A minibinder against a bacterial KaiB domain

The site on this bacterial KaiB domain-containing protein posed a mixed chemical problem. An exposed strand edge offered backbone hydrogen bonds, while the surface around it and a neighboring helix set hydrophobic side chains among acidic, basic and polar ones. A binder had to cover the greasy parts without stranding polar groups away from water.

Target sequence: MTSIRKQRSKNLKPPSPQTAANYKLRLYIAGTTPRSTRSVLNIRSICQQFLLGRYDLEIVDIYQQPSLAREHQIIAAPTLIKEFPLPLRTLVGDFSDRERVLSGLGLIHNTI

Starting binder, 63 residues: SNYPNIKFYLPYNPEIMLRFFMELYKLGLRELIEAYLKDMKKKTKDKKIKKVYEEALKLIKAQ

All structures and outcomes here were computed, and none was measured at the bench. In the starting model, the binder's strand paired with the target's strand at L57 and I59, and the binder's first helix lay against target T32. A script chose the mutations, applying each to the working design, the best sequence up to that point.

Round 1 tried Y9K in the binder's strand. The tyrosine made a backbone hydrogen bond with target I59 and rested against V60, Q65 and L68. The mutation was predicted to boost binding greatly, and it entered the working design. K9 kept the I59 bond and the V60 contact and added a backbone bond with target D61, while binder L29 lost touch with target V40. Longer strand pairing may have contributed, as may a positive charge near the target's acidic E58 and D61.

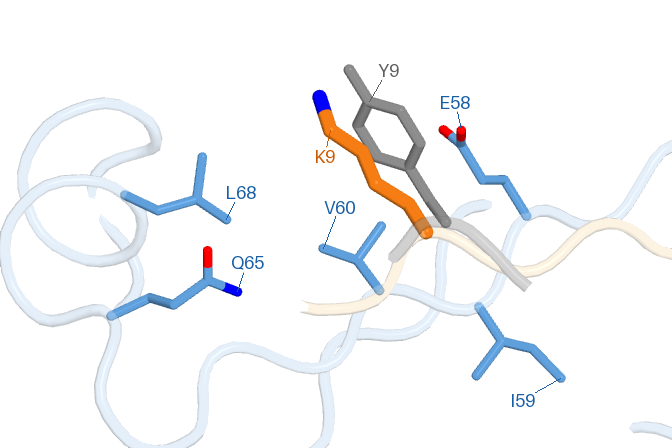
Y9K, with the old side chain in gray, the new one in orange, and target E58, I59, V60, Q65 and L68 in blue. Throughout, dashed lines are the polar contacts of just the one model drawn; the text follows the consensus of the predictions, so the two can differ.

Round 2 made L10F in the loop after the strand, where leucine only grazed target D61 and Q65. This was expected to hurt badly, so leucine stayed. The ring settled against target D61 and new contacts formed elsewhere, but binder N5 lost a hydrogen bond to target D56, and binder E23 left target T32. Fitting the larger group probably disturbed the rest of the interface.

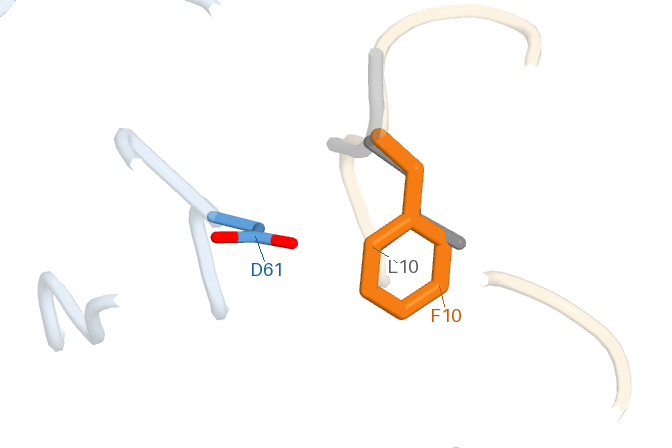
L10F beside target D61.

In round 3, F8W replaced a strand phenylalanine that lay against target I59. Predicted binding fell steeply, and the mutation was dropped. The variant could not be placed reliably on the target. The larger indole may not have fitted the space that the phenyl ring occupied.

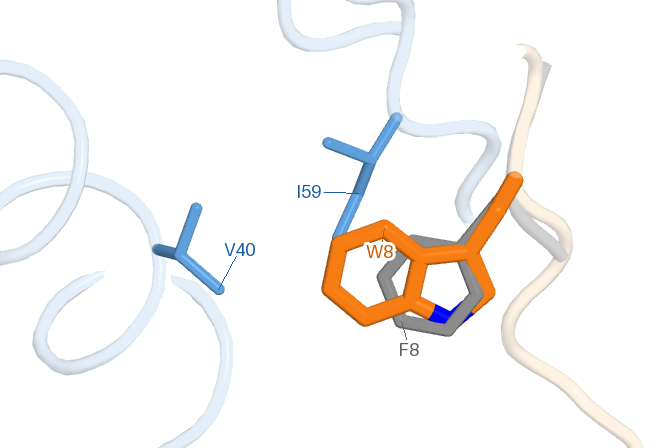
F8W with target V40 and I59.

Round 4 tested L29S, at a binder loop residue touching L41 and R44 on the target's helix. The change was predicted to diminish binding severely and was rejected. No dependable bound arrangement emerged. Serine is short and polar, and presumably could not cover the hydrophobic surface as leucine had.

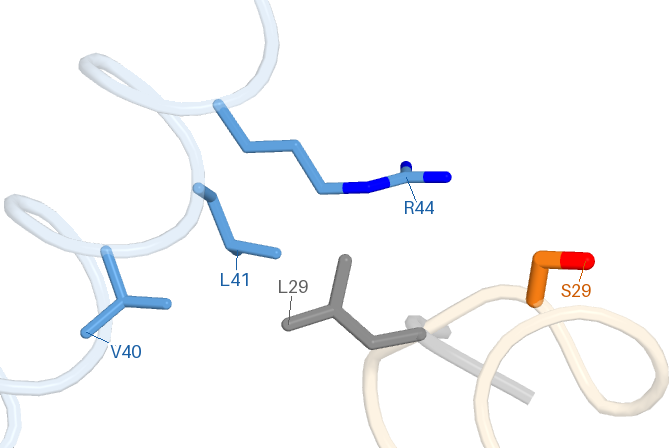
L29S laid onto the earlier design's pose, with target V40, L41 and R44.

Round 5 introduced L32F in the binder's second helix, where leucine leaned on target R44. It was expected to hurt and was not kept. Phenylalanine still reached R44, but binder E23 lost its contact with target T32. Either residue can rest on the aliphatic stem of an arginine, so the cost may have come from the ring's extra bulk.

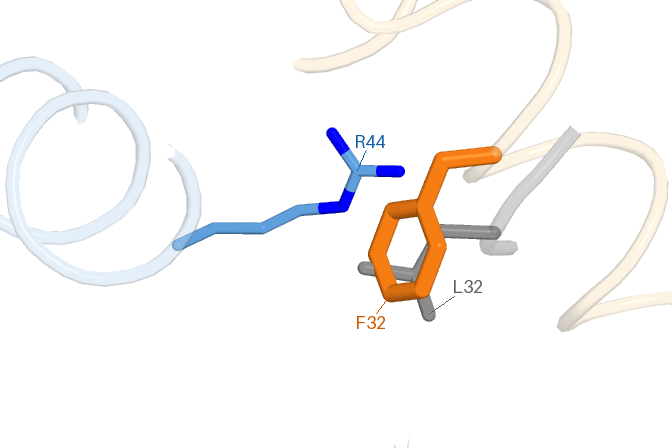
L32F beside target R44.

Round 6 changed the same leucine, still against target R44, with L32Q. The predicted loss of binding was large, and L32 remained. The model gave no trustworthy placement for this variant. Together with the previous round, this suggested that the position needed a compact nonpolar group more than a hydrogen-bonding partner for arginine.

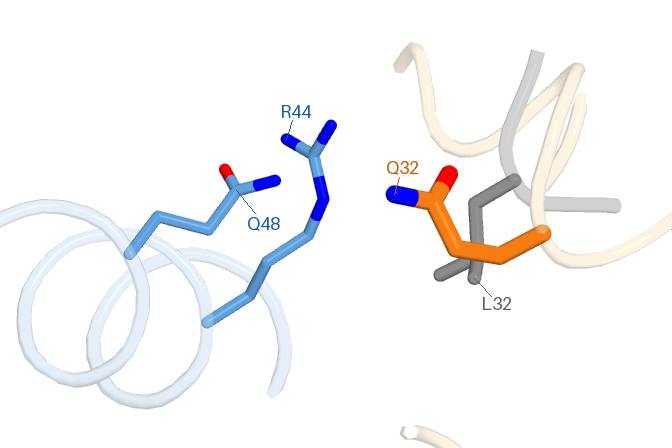
L32Q with target R44 and Q48.

Round 7 brought I6F to the binder's strand, where isoleucine touched target R44, Y55 and L57. Binding was predicted to diminish, so the mutation was set aside. F6 touched target L57 and I59 but neither R44 nor Y55. The binder's first helix rearranged its contacts, gaining a hydrogen bond from E23 to target T32, while binder L29 came off target R44. The branched isoleucine probably fitted better between the target's strand and helix.

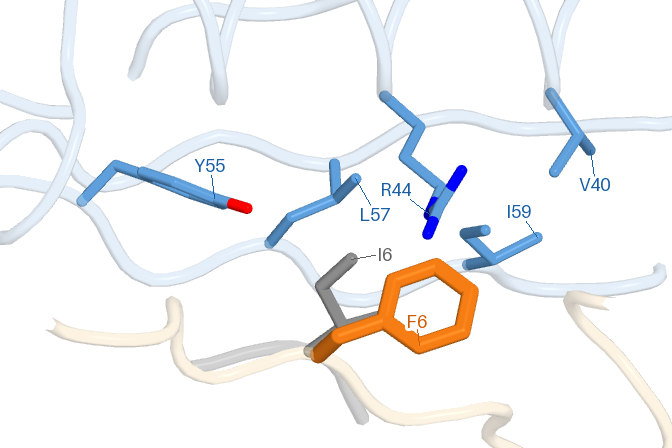
I6F among target V40, R44, Y55, L57 and I59.

In round 8, F8M exchanged the ring on target I59 for a flexible thioether. This was expected to hurt greatly, and F8 was retained. Methionine still touched I59, though binder I6 lost target Y55. Simply reaching I59 seemed insufficient, perhaps because a flat, rigid ring filled the space more closely.

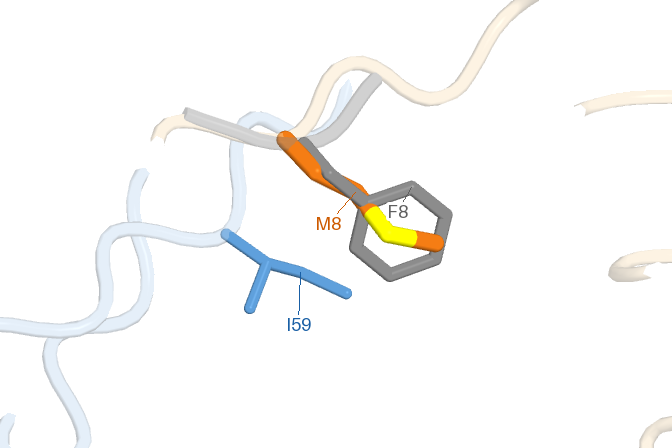
F8M beside target I59.

Round 9 tried L27A at the end of the binder's first helix, where leucine sat against target T37. The mutation was expected to help, and it joined Y9K in the working design. The binder shifted on the target, and the backbone of A27 formed a hydrogen bond to T37. Binder P11, F20 and L24 gained contacts with target Q64, D61 and T32, respectively. In exchange, binder N5 and K9 lost their hydrogen bonds to target D56 and D61, and binder I6 left target Y55. The smaller side chain may have let the helix seat more comfortably. The D61 backbone bond from round 1 was apparently dispensable in this pose.

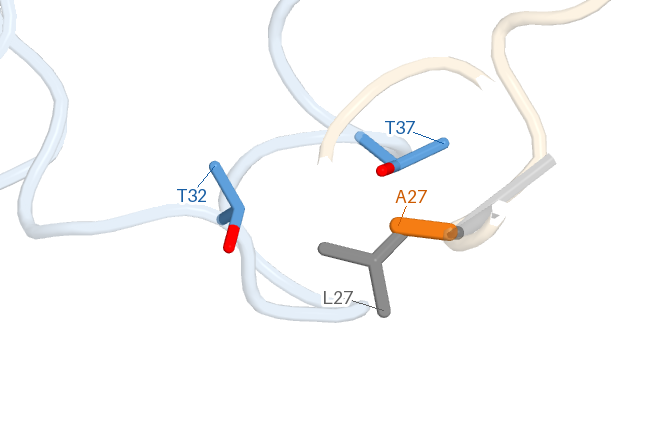
L27A with target T32 and T37, the old binder laid onto the new pose.

Round 10 made L59E in the binder's third helix, at a residue with no lasting contact with the target. Predicted binding was essentially unchanged, and the mutation was not carried forward. Glutamate found no steady partner either, which probably explained why the new charge mattered so little.

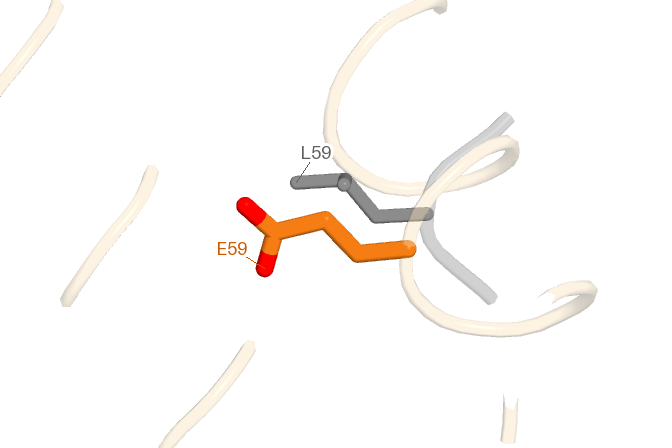
L59E in the binder, with no target residue near enough to draw.

Round 11 applied F8M to the working design that now carried A27, in which F8 still lay on target I59. Again it was predicted to diminish binding sharply and was discarded. M8 touched I59, and binder K9 regained its backbone bond with target D61, among other gains. However, binder I6 lost target R44, L57 and I59. Since I6 lost contacts in both backgrounds, the ring may have helped to position that neighbor.

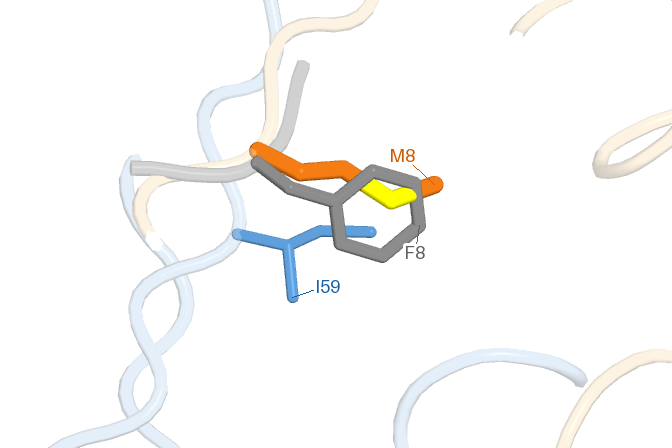
F8M and the target's I59.

Round 12 tested F21Y, at a position in the binder's first helix that did not steadily touch the target. It was expected neither to help nor to hurt, and F21 stayed. Tyrosine also made no persistent contact, so its hydroxyl presumably had little bearing on the interface.

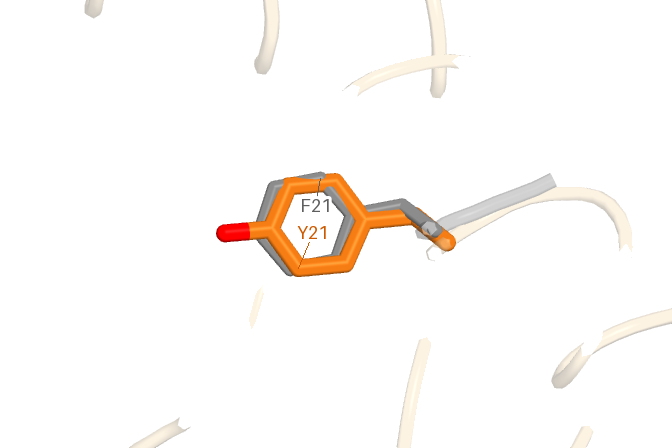
F21Y, with no target residue within drawing distance.

In round 13, G28Q added a side chain to the binder's loop after the first helix, where glycine just brushed target T37. A large drop in binding was predicted, and glycine was kept. Glutamine only skimmed target L41, and binder F20 gained target I29. These contacts did not explain the loss. Glycine can adopt backbone angles that strain other residues, and this turn may have needed them.

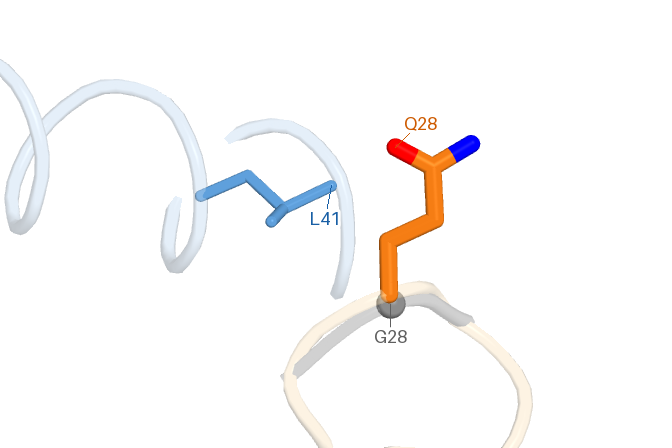
G28Q with target L41, the old binder laid onto the new pose.

Round 14 made L29H, replacing a leucine that now covered target T37, V40 and L41. The mutation was expected to hurt severely and was dropped. The variant's position on the target was uncertain. Histidine is much larger than serine but also polar, which suggested that size alone could not satisfy this patch.

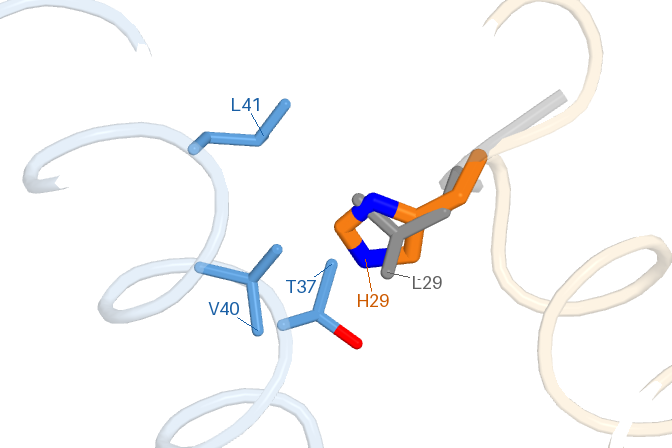
L29H with target T37, V40 and L41.

Round 15 tried L24M in the binder's first helix, where leucine touched target T32. Predicted binding held about level, so the working design stood. Methionine kept T32 and also reached target I29. The extra contact may have been offset by the cost of ordering a more flexible chain.

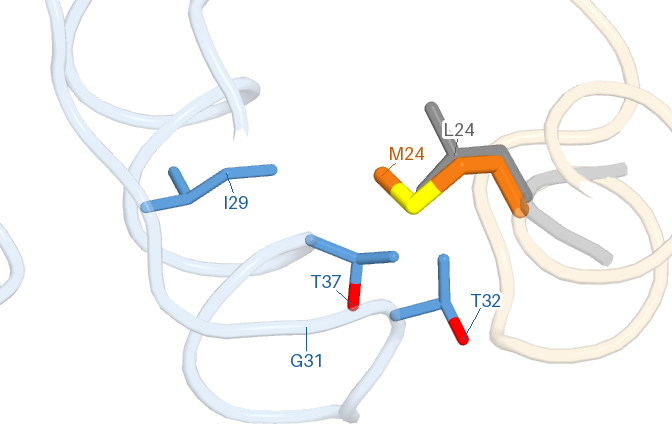
L24M among target I29, G31, T32 and T37.

Round 16 introduced L29Y at the leucine resting on target T37, V40 and L41. It was predicted to diminish binding greatly and was not adopted. No reliable complex was obtained. Tyrosine offers ample nonpolar surface, but its long, flat, hydroxyl-tipped side chain probably matched this patch poorly.

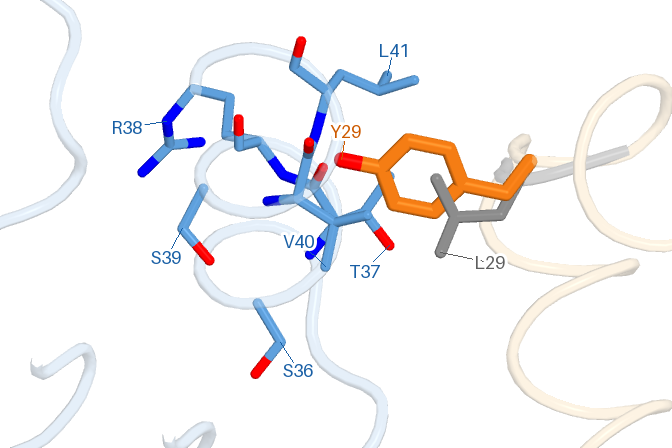
L29Y laid onto the earlier design's pose, with target residues S36 through L41.

Round 17 tested F8L, putting a branched aliphatic group in place of the ring on target I59. This was expected to hurt substantially, and phenylalanine remained. Leucine still touched I59 and nothing changed elsewhere, so the contacts offered no explanation. As with methionine, the ring's shape may have been what was missing.

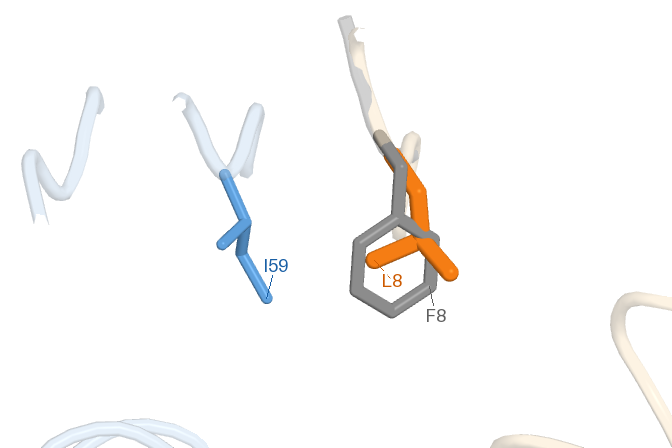
F8L beside target I59.

The best design overall was Y9K+L27A, which was predicted to bind far better than the starting binder and had a confidently modelled interface.

Final sequence: SNYPNIKFKLPYNPEIMLRFFMELYKAGLRELIEAYLKDMKKKTKDKKIKKVYEEALKLIKAQ

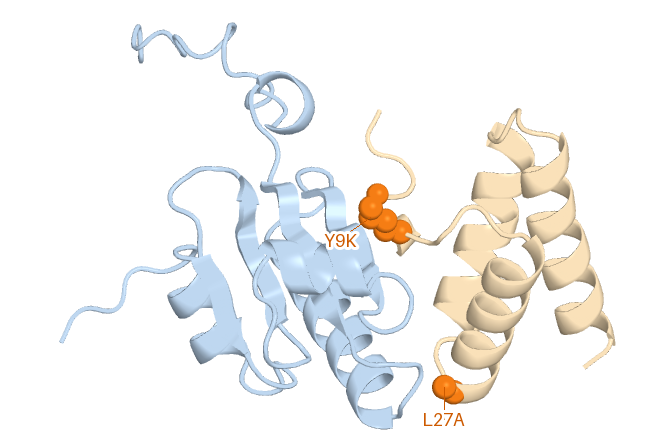
The final complex, with the target in pale blue, the binder in pale orange, and the side chains changed by Y9K+L27A as orange spheres.

The predictions favored a binder that paired its backbone with the target's strand edge, through binder N5, K7 and K9 against target L57 and I59, and supported that pairing with closely fitted hydrophobic groups. On the binder's strand, they preferred isoleucine at 6 against target R44, L57 and I59, and phenylalanine at 8 on target I59. At binder position 9 they preferred lysine to tyrosine, with the lysine lying along target E58, V60 and L68.

Facing the target's helix, the predictions favored a small alanine at binder position 27 with its backbone bonded to target T37, glycine at 28, leucine at 29 over target T37, V40 and L41, and leucine at 32 on target R44. Binder F20, E23 and L24 covered target T32, with methionine tolerated at 24, and the changes tried away from the interface at binder positions 21 and 59 were neutral. The models argued against larger aromatics at binder positions 6, 8, 10, 29 and 32, polar replacements at 29 and 32, glutamine at 28, and trading the ring at 8 for a nonaromatic chain.